Designing an antibody against a bacterial plasmid stabilization protein

How does an antibody grip a surface where aromatic rings and prolines lie among histidines and charges of both signs? This site on a bacterial plasmid stabilization system protein, built largely from loops, asks a binder to cover nonpolar patches without stranding the polar groups between them.

Target sequence: MKVRFLTLAQQELDDAVAWYNEQTTGLGQEFLDELDRVVRRAVTFPMSCPEIEPGVHRCLLARFPYGLIYGVDRETIVVVAVAHLHREPRYWVGRI

Starting antibody Fv: VH: EVTLKESGPALVKPTQTLTLTCTFSGFEFKSPALGLGWIRQPPGKALEWLANIRPNDEKFYNPSLKNRLTISKDTSKNQVVLTMTNMDPVDTATYYCARLYHNVLMVWGQGTMVTVSS VL: DIQMTQSPSSLSASVGDRVTITCLASEDIDLALAWYQQKPGKAPKLLIYAASFLHSGVPSRFSGSGSGTDYTLTISSLQPEDFATYYCQQDYSRPFTFGGGTKVEIK

Predicted structure:
């Protein structure tokens, strides 16, 4: 399966990395490493993460208060959001 | 180091308009993940969220107070301003400025006590 | 509006005690819960956000747990500096709302 980040999801990822690096040197890399593990899990087992809306899944990161919001379009994992858990619910709905 | 400092009158008469200023430093108010907001606490009582503003000027108000509150920013002065009209003795409280990261109140100012009485 | 019911409203405890404070939301807030500590005359300080994540610099004796509507703050071994009032807060939906507070006092 291929992976595609929507532009706004990629921006959210980049912003989170920048934020964590401002808190502690190297913490942004730890965020990326965990996000990559979650993305690989979604690629391998697309239906393993809870379906939060029809066709939309959320995988939680274990060490960071974020969820990977994605859907499946044919053979592609489409990452809709890299969502902080305190962000307004369903704020990403307009992207799909 | 991020700092937030509230300023304004300590005493306000009933019906007057309160204006509070939060002066911030140690960060740029540009990231869409950030917010600046106001919370109050009456003496011996729980905290109440009032309003917050985002860098793109998106504004949110507590619906119970929405007709009395105005939040604005002046990024050239590193300031966020809260205006609250028609003050009443029940509005006596400590007013806090806070910086939000994705709606989490991460950093708080020291607060400023506002007393509303004749 | 989402109501946050916090219990107990106060408790007395000794240094070294395990303290548990609960927070009940009137509807599912999906982990959008924070805990604050406030000492007299001081601003609140963030302890925990996203129900279980420690804010930077918070001692590991503080922990948070829960999901849905039921959330818990635990202090595993109470220290002298932990005597304060604790508040939970949801930001799942506006208006953001706080619990009534739990005052932790020295026995």
């Amino acid at each position: 399966m291929k992976v595609r980040f929507l532009t706004l999801a990629q921006q959210e990822l980049d912003d989170a990395v920048a934020w964590y690096n401002e808190q502690t040197t190297g913490l942004g890399q730890e965020f990326l490493d965990e996000l990559d593990r979650v993305v690989r899990r979604a690629v391998t087992f697309p239906m393993s993460c809870p379906e939060i809306e029809p066709g939309v899944h959320r995988c939680l990161l274990a060490r960071f208060p974020y969820g990977l919001i994605y859907g499946v379009d044919r053979e592609t994992i489409v990452v809709v959001a890299v969502a902080h858990l305190h962000r307004e619910p369903r704020y990403w709905v307009g992207r799909i | 180091e991020v700092t937030l400092k509230e300023s304004g009158p300590a005493l306000v008469k009933p019906t007057q308009t309160l204006t509070l200023t939060c002066t911030f430093s140690g960060f740029e108010f540009k990231s869409p993940a950030l917010g600046l907001g106001w919370i109050r606490q009456p003496p011996g009582k729980a905290l109440e969220w009032l309003a917050n503003i985002r860098p793109n000027d998106e504004k949110f108000y507590n619906p119970s107070l929405k007709n009395r509150l105005t939040i604005s920013k002046d990024t050239s002065k590193n300031q966020v301003v809260l205006t609250m009209t028609n003050m009443d003795p029940v509005d006596t409280a400590t007013y806090y400025c806070a910086r939000l990261y994705h709606n989490v109140l991460m950093v708080w100012g020291q607060g400023t006590m506002v007393t509303v009485s004749s | 509006d989402i109501q946050m019911t916090q219990s107990p409203s106060s408790l007395s405890a000794s240094v070294g005690d395990r303290v548990t404070i609960t927070c009940l939301a009137s509807e599912d807030i999906d982990l959008a819960l924070a805990w604050y500590q406030q000492k007299p005359g001081k601003a609140p300080k963030l302890l925990i956000y996203a129900a279980s994540f420690l804010h930077s610099g918070v001692p590991s004796r503080f922990s948070g747990s829960g999901s849905g509507t039921d959330y818990t703050l635990t202090i595993s071994s109470l220290q002298p500096e932990d005597f304060a009032t604790y508040y939970c807060q949801q930001d799942y939906s506006r208006p953001f709302t706080f619990g009534g507070g739990t005052k932790v006092e020295i026995k």

Every structure and outcome here reflects a computed view of the interface rather than a laboratory measurement. Antibody residues are marked VH or VL and numbered sequentially along each chain, not by an antibody scheme; unmarked residues belong to the target.

1. Does VL L33F improve, impair or maintain predicted binding? It likely improves it. In this CDR-L1 position, leucine and phenylalanine both only graze target H86, so direct contacts do not explain the gain. The ring may fit better within the antibody itself. This variant becomes the working design.

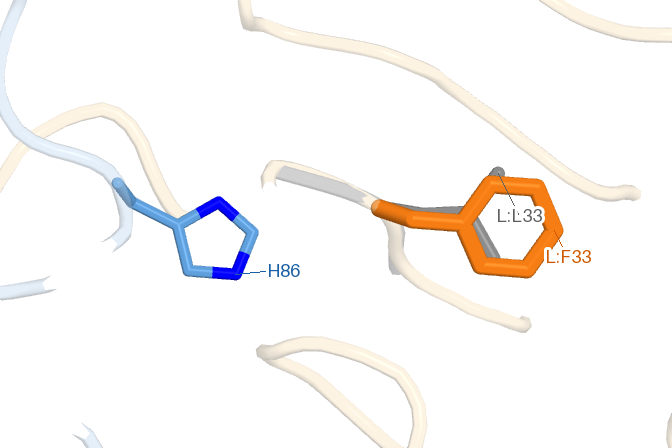
VL L33F beside target H86, with the old side chain gray, the new one orange and the target blue. In every panel, a dashed line is a polar contact in that particular model; the text goes by what most predictions agree on, which may be fewer bonds.

2. Would VH H102T make the binder better? Probably not; the prediction is far worse. The CDR-H3 histidine rests against target H84, whereas with threonine the complex cannot be modelled reliably. A short, branched side chain may be a poor substitute for the ring, but there are no dependable new contacts to compare. Histidine stays.

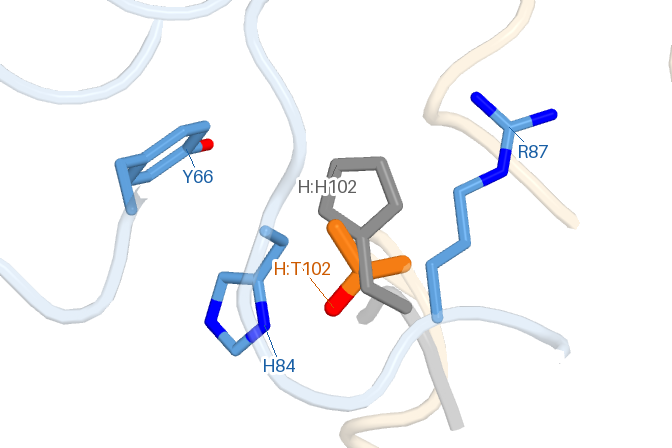
VH H102T with target Y66, H84 and R87.

3. Is the antibody a worse binder after VL F33H than the working design is? No, it is predicted to bind about the same. Histidine keeps the marginal contact with target H86, suggesting that a compact, flat ring serves here even when polar. The working design retains phenylalanine.

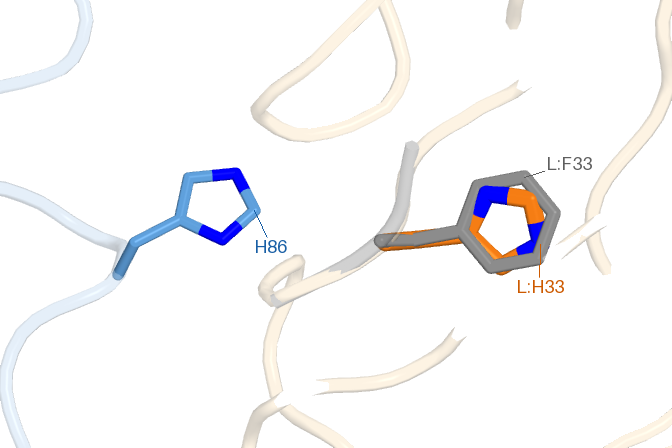
VL F33H beside target H86.

4. What is the expected affinity change for VH S31N together with VL F96W? An increase. In CDR-H1, serine has no lasting target contact, while asparagine brushes target W19. In CDR-L3, neither aromatic residue consistently reaches the target. These contacts explain little, and neither mutation can be credited alone. Both enter the working design.

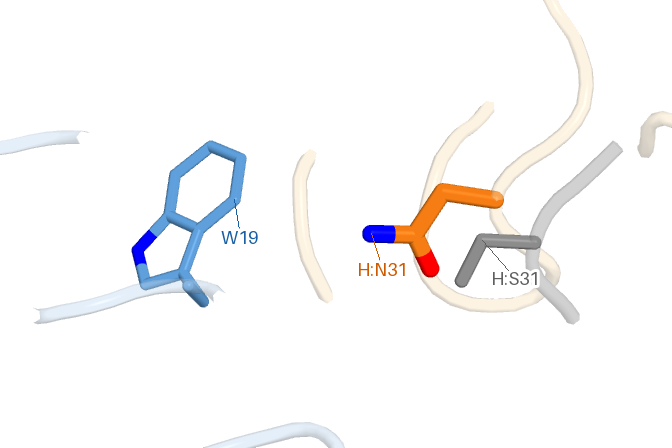
VH S31N beside target W19.

5. Does VL R94N improve, impair or maintain modelled binding? It likely maintains it. The CDR-L3 arginine forms a salt bridge with target E88, and asparagine loses it without finding another partner. The bridge appears dispensable, perhaps because VH R54 and VH N103 also engage that glutamate. Arginine is kept.

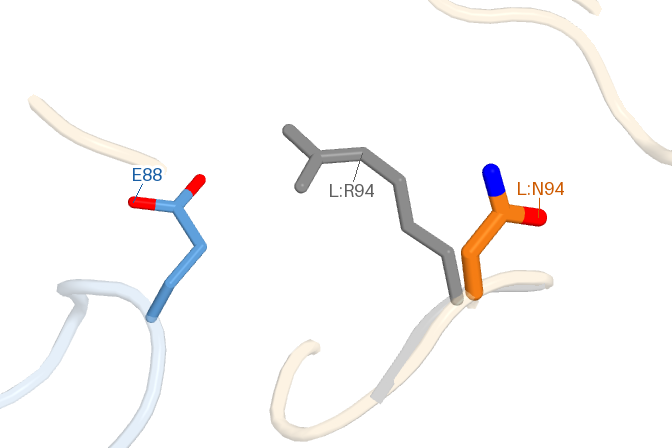
VL R94N with target E88.

6. Would VH N103Q make the binder better? Probably not; the prediction looks unchanged. The CDR-H3 asparagine hydrogen-bonds to target E88 and the backbone of H86. Glutamine holds H86 through a bond between the two backbones and lies against H86, R87 and E88. Its added packing may offset the lost bond to E88. Asparagine stays.

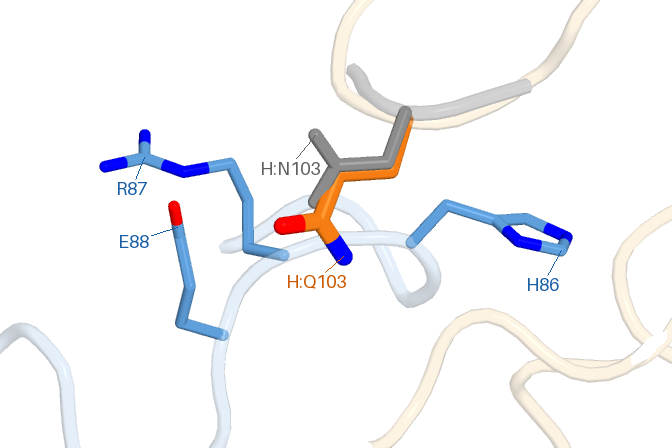
VH N103Q with target H86, R87 and E88.

7. Does VH N103K leave a worse binder than the working design? No, computed binding is about the same. Lysine preserves a hydrogen bond to the target H86 backbone, packs along H86, R87 and E88, and forms a salt bridge with E88. The cost of pulling water away from the charges may cancel their attraction. The mutation is not carried forward.

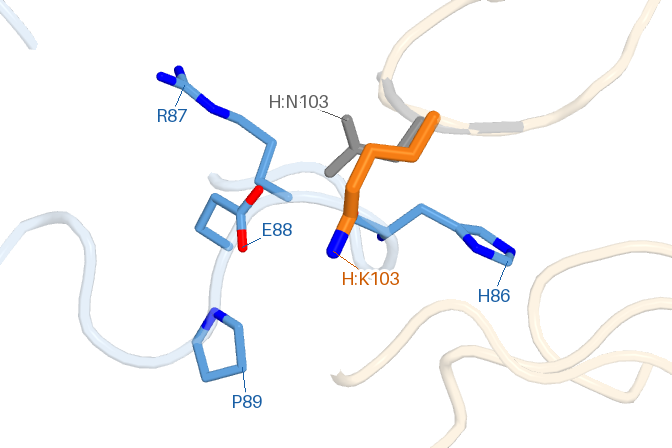
VH N103K with target H86, R87, E88 and P89.

8. What affinity change is expected from VH Y101I combined with VL F33H? A large decrease. The CDR-H3 tyrosine lies against target W19 and H84 and hydrogen-bonds to Y66; isoleucine keeps only the W19 contact. VL residue 33 still skims H86. Since VL F33H alone is neutral in variant 3, VH Y101I is the likely cause, plausibly because isoleucine is shorter and has no polar tip. Neither mutation is kept.

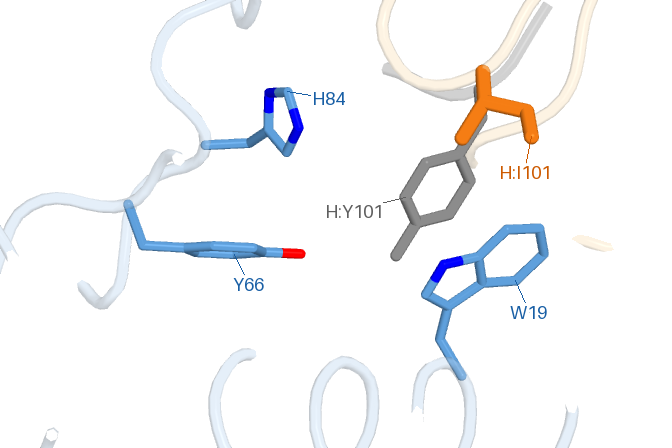
VH Y101I with target W19, Y66 and H84.

9. Does VL D30E improve, impair or maintain predicted binding? It likely impairs it severely. The CDR-L1 aspartate makes a salt bridge with target R58, but glutamate hardly meets that arginine. The charge is the same, so the extra methylene probably misplaces the carboxylate. A new hydrogen bond from VH H102 to target Y66 does not compensate, and aspartate stays.

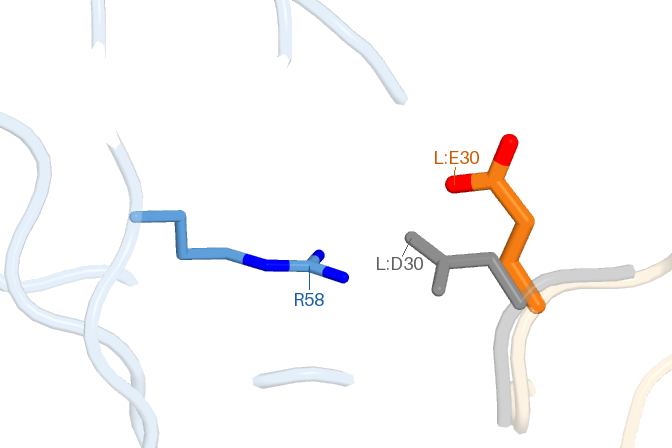
VL D30E beside target R58.

10. Would VL F53W make the binder better? Probably not; it is predicted to be worse. Either ring in this CDR-L2 position covers target R63, F64 and P65, and the variant also gains a hydrogen bond between VH H102 and target Y66. The contacts leave the decline unexplained, though the bulkier indole may fit less comfortably. Phenylalanine remains.

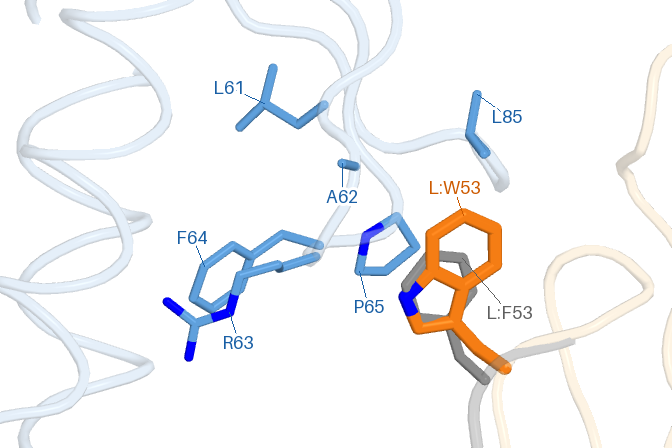
VL F53W with the target stretch from L61 to P65, and L85.

11. Is the antibody a worse binder after VL R94K? No, it is modelled to bind about as well as the working design. Lysine preserves the positive charge and the salt bridge to target E88. Together with variant 5, this suggests a tolerant position. Arginine stays.

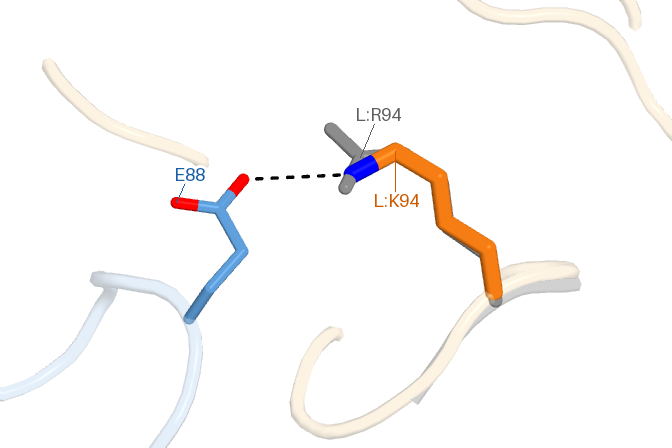
VL R94K with target E88.

12. What is the expected affinity change for VH L34D? A large decrease. The CDR-H1 leucine lightly touches target W19, while aspartate makes no stable target contact. So small a contact hardly accounts for the loss; a charge in a nonpolar spot may also disturb the antibody's own loop packing. Leucine is retained.

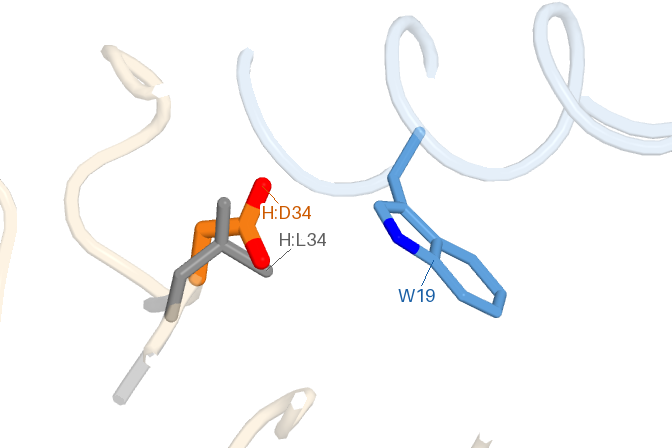
VH L34D beside target W19.

13. Does VH Y101R improve, impair or maintain computed binding? It likely maintains it. Arginine gives up tyrosine's contact with target H84, but still lies against W19 and hydrogen-bonds to Y66, and it adds a salt bridge to D15. Comparison with isoleucine suggests that this position needs a long side chain that can both pack and donate a hydrogen bond. Tyrosine stays.

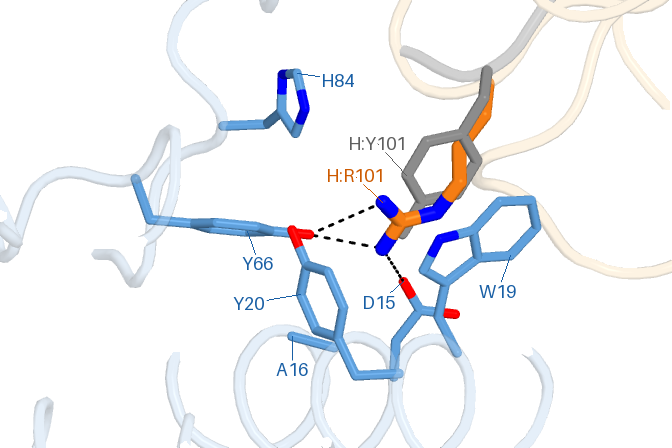
VH Y101R with target residues including D15, W19, Y66 and H84.

14. Would VL F33Y make the binder better? Probably not; the prediction is much worse. The faint contact with target H86 persists, and VH H102 gains a hydrogen bond to target Y66, so the contacts offer no explanation. Because phenylalanine and histidine both serve, tyrosine's hydroxyl may overrun a confined space. Phenylalanine is kept.

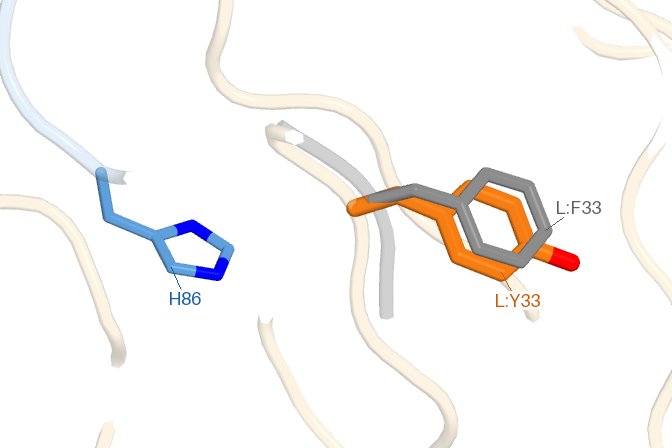
VL F33Y beside target H86.

15. Does VL D91S leave a worse binder than the working design? No, it is predicted to bind better. The CDR-L3 aspartate presses against target H86 and hydrogen-bonds to it, while serine keeps just the bond. A small, neutral hydroxyl may satisfy the histidine without the cost of burying a charge. The mutation joins the working design.

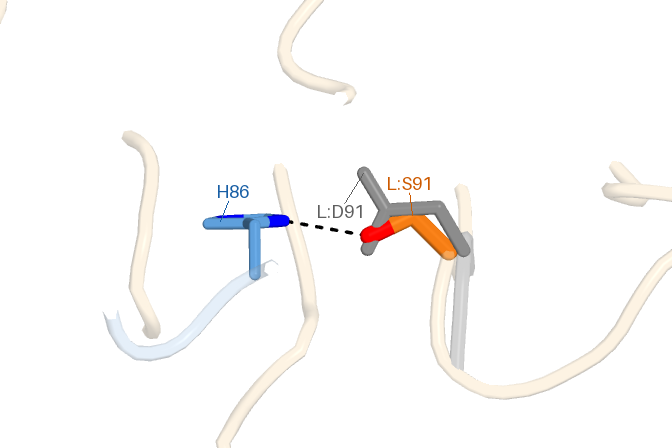
VL D91S beside target H86.

16. What affinity change is expected from VH V104N? A large decrease. Both valine and asparagine sit against target H86 from CDR-H3, but the surroundings shift. VH Y101 gains packing against H84 and VH N103 against H86, while VL Y49 loses H84 and VL A50 loses P65. A polar amide probably suits this nonpolar contact poorly and unsettles the neighbouring VL surface. Valine stays.

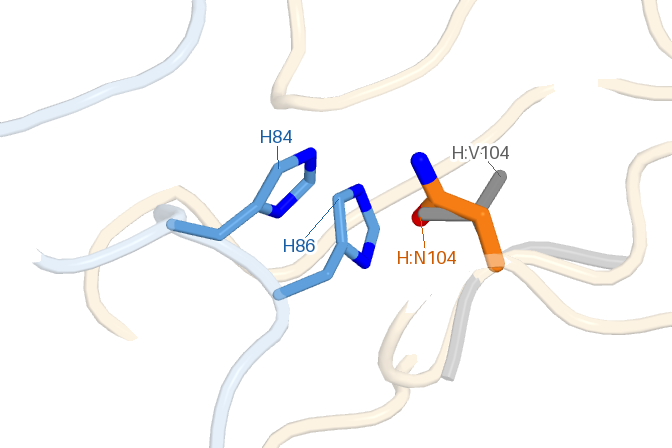
VH V104N with target H84 and H86.

The best design overall is variant 15, which carries VH S31N with VL L33F, VL D91S and VL F96W. It is predicted to bind far better than the starting antibody, and its interface is modelled with confidence.

Final sequence: VH: EVTLKESGPALVKPTQTLTLTCTFSGFEFKNPALGLGWIRQPPGKALEWLANIRPNDEKFYNPSLKNRLTISKDTSKNQVVLTMTNMDPVDTATYYCARLYHNVLMVWGQGTMVTVSS VL: DIQMTQSPSSLSASVGDRVTITCLASEDIDLAFAWYQQKPGKAPKLLIYAASFLHSGVPSRFSGSGSGTDYTLTISSLQPEDFATYYCQQSYSRPWTFGGGTKVEIK

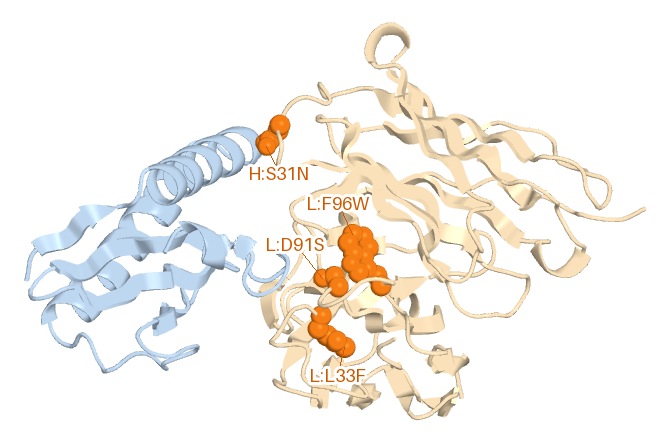
The whole final complex, with the target pale blue, the antibody pale orange and the side chains that differ from the start shown as orange spheres.

What, then, does this target want? The predictions favor surrounding target H86 with uncharged partners: nonpolar VH V104, aromatic VL Y49, the backbone of VL A50 and the small hydroxyl of VL S91. VH position 103 bonds to the H86 backbone and accepts asparagine, glutamine or lysine. Nearby, the predictions favor histidine at VH 102 against target H84, and tyrosine or arginine at VH 101 to span target W19 and Y66. They prefer phenylalanine at VL 53 over the target's R63 to P65 loop, leucine at VH 34, and phenylalanine or histidine at VL 33.

Among the charged pairs, target R58 appears to need the short aspartate at VL 30, whereas the bridge from VL 94 to target E88 is optional. The predictions argue against short, branched replacements at VH 101 and 102, against polar groups in place of VH L34 or VH V104, and against seemingly conservative enlargements: glutamate at VL 30, tyrosine at VL 33 and tryptophan at VL 53.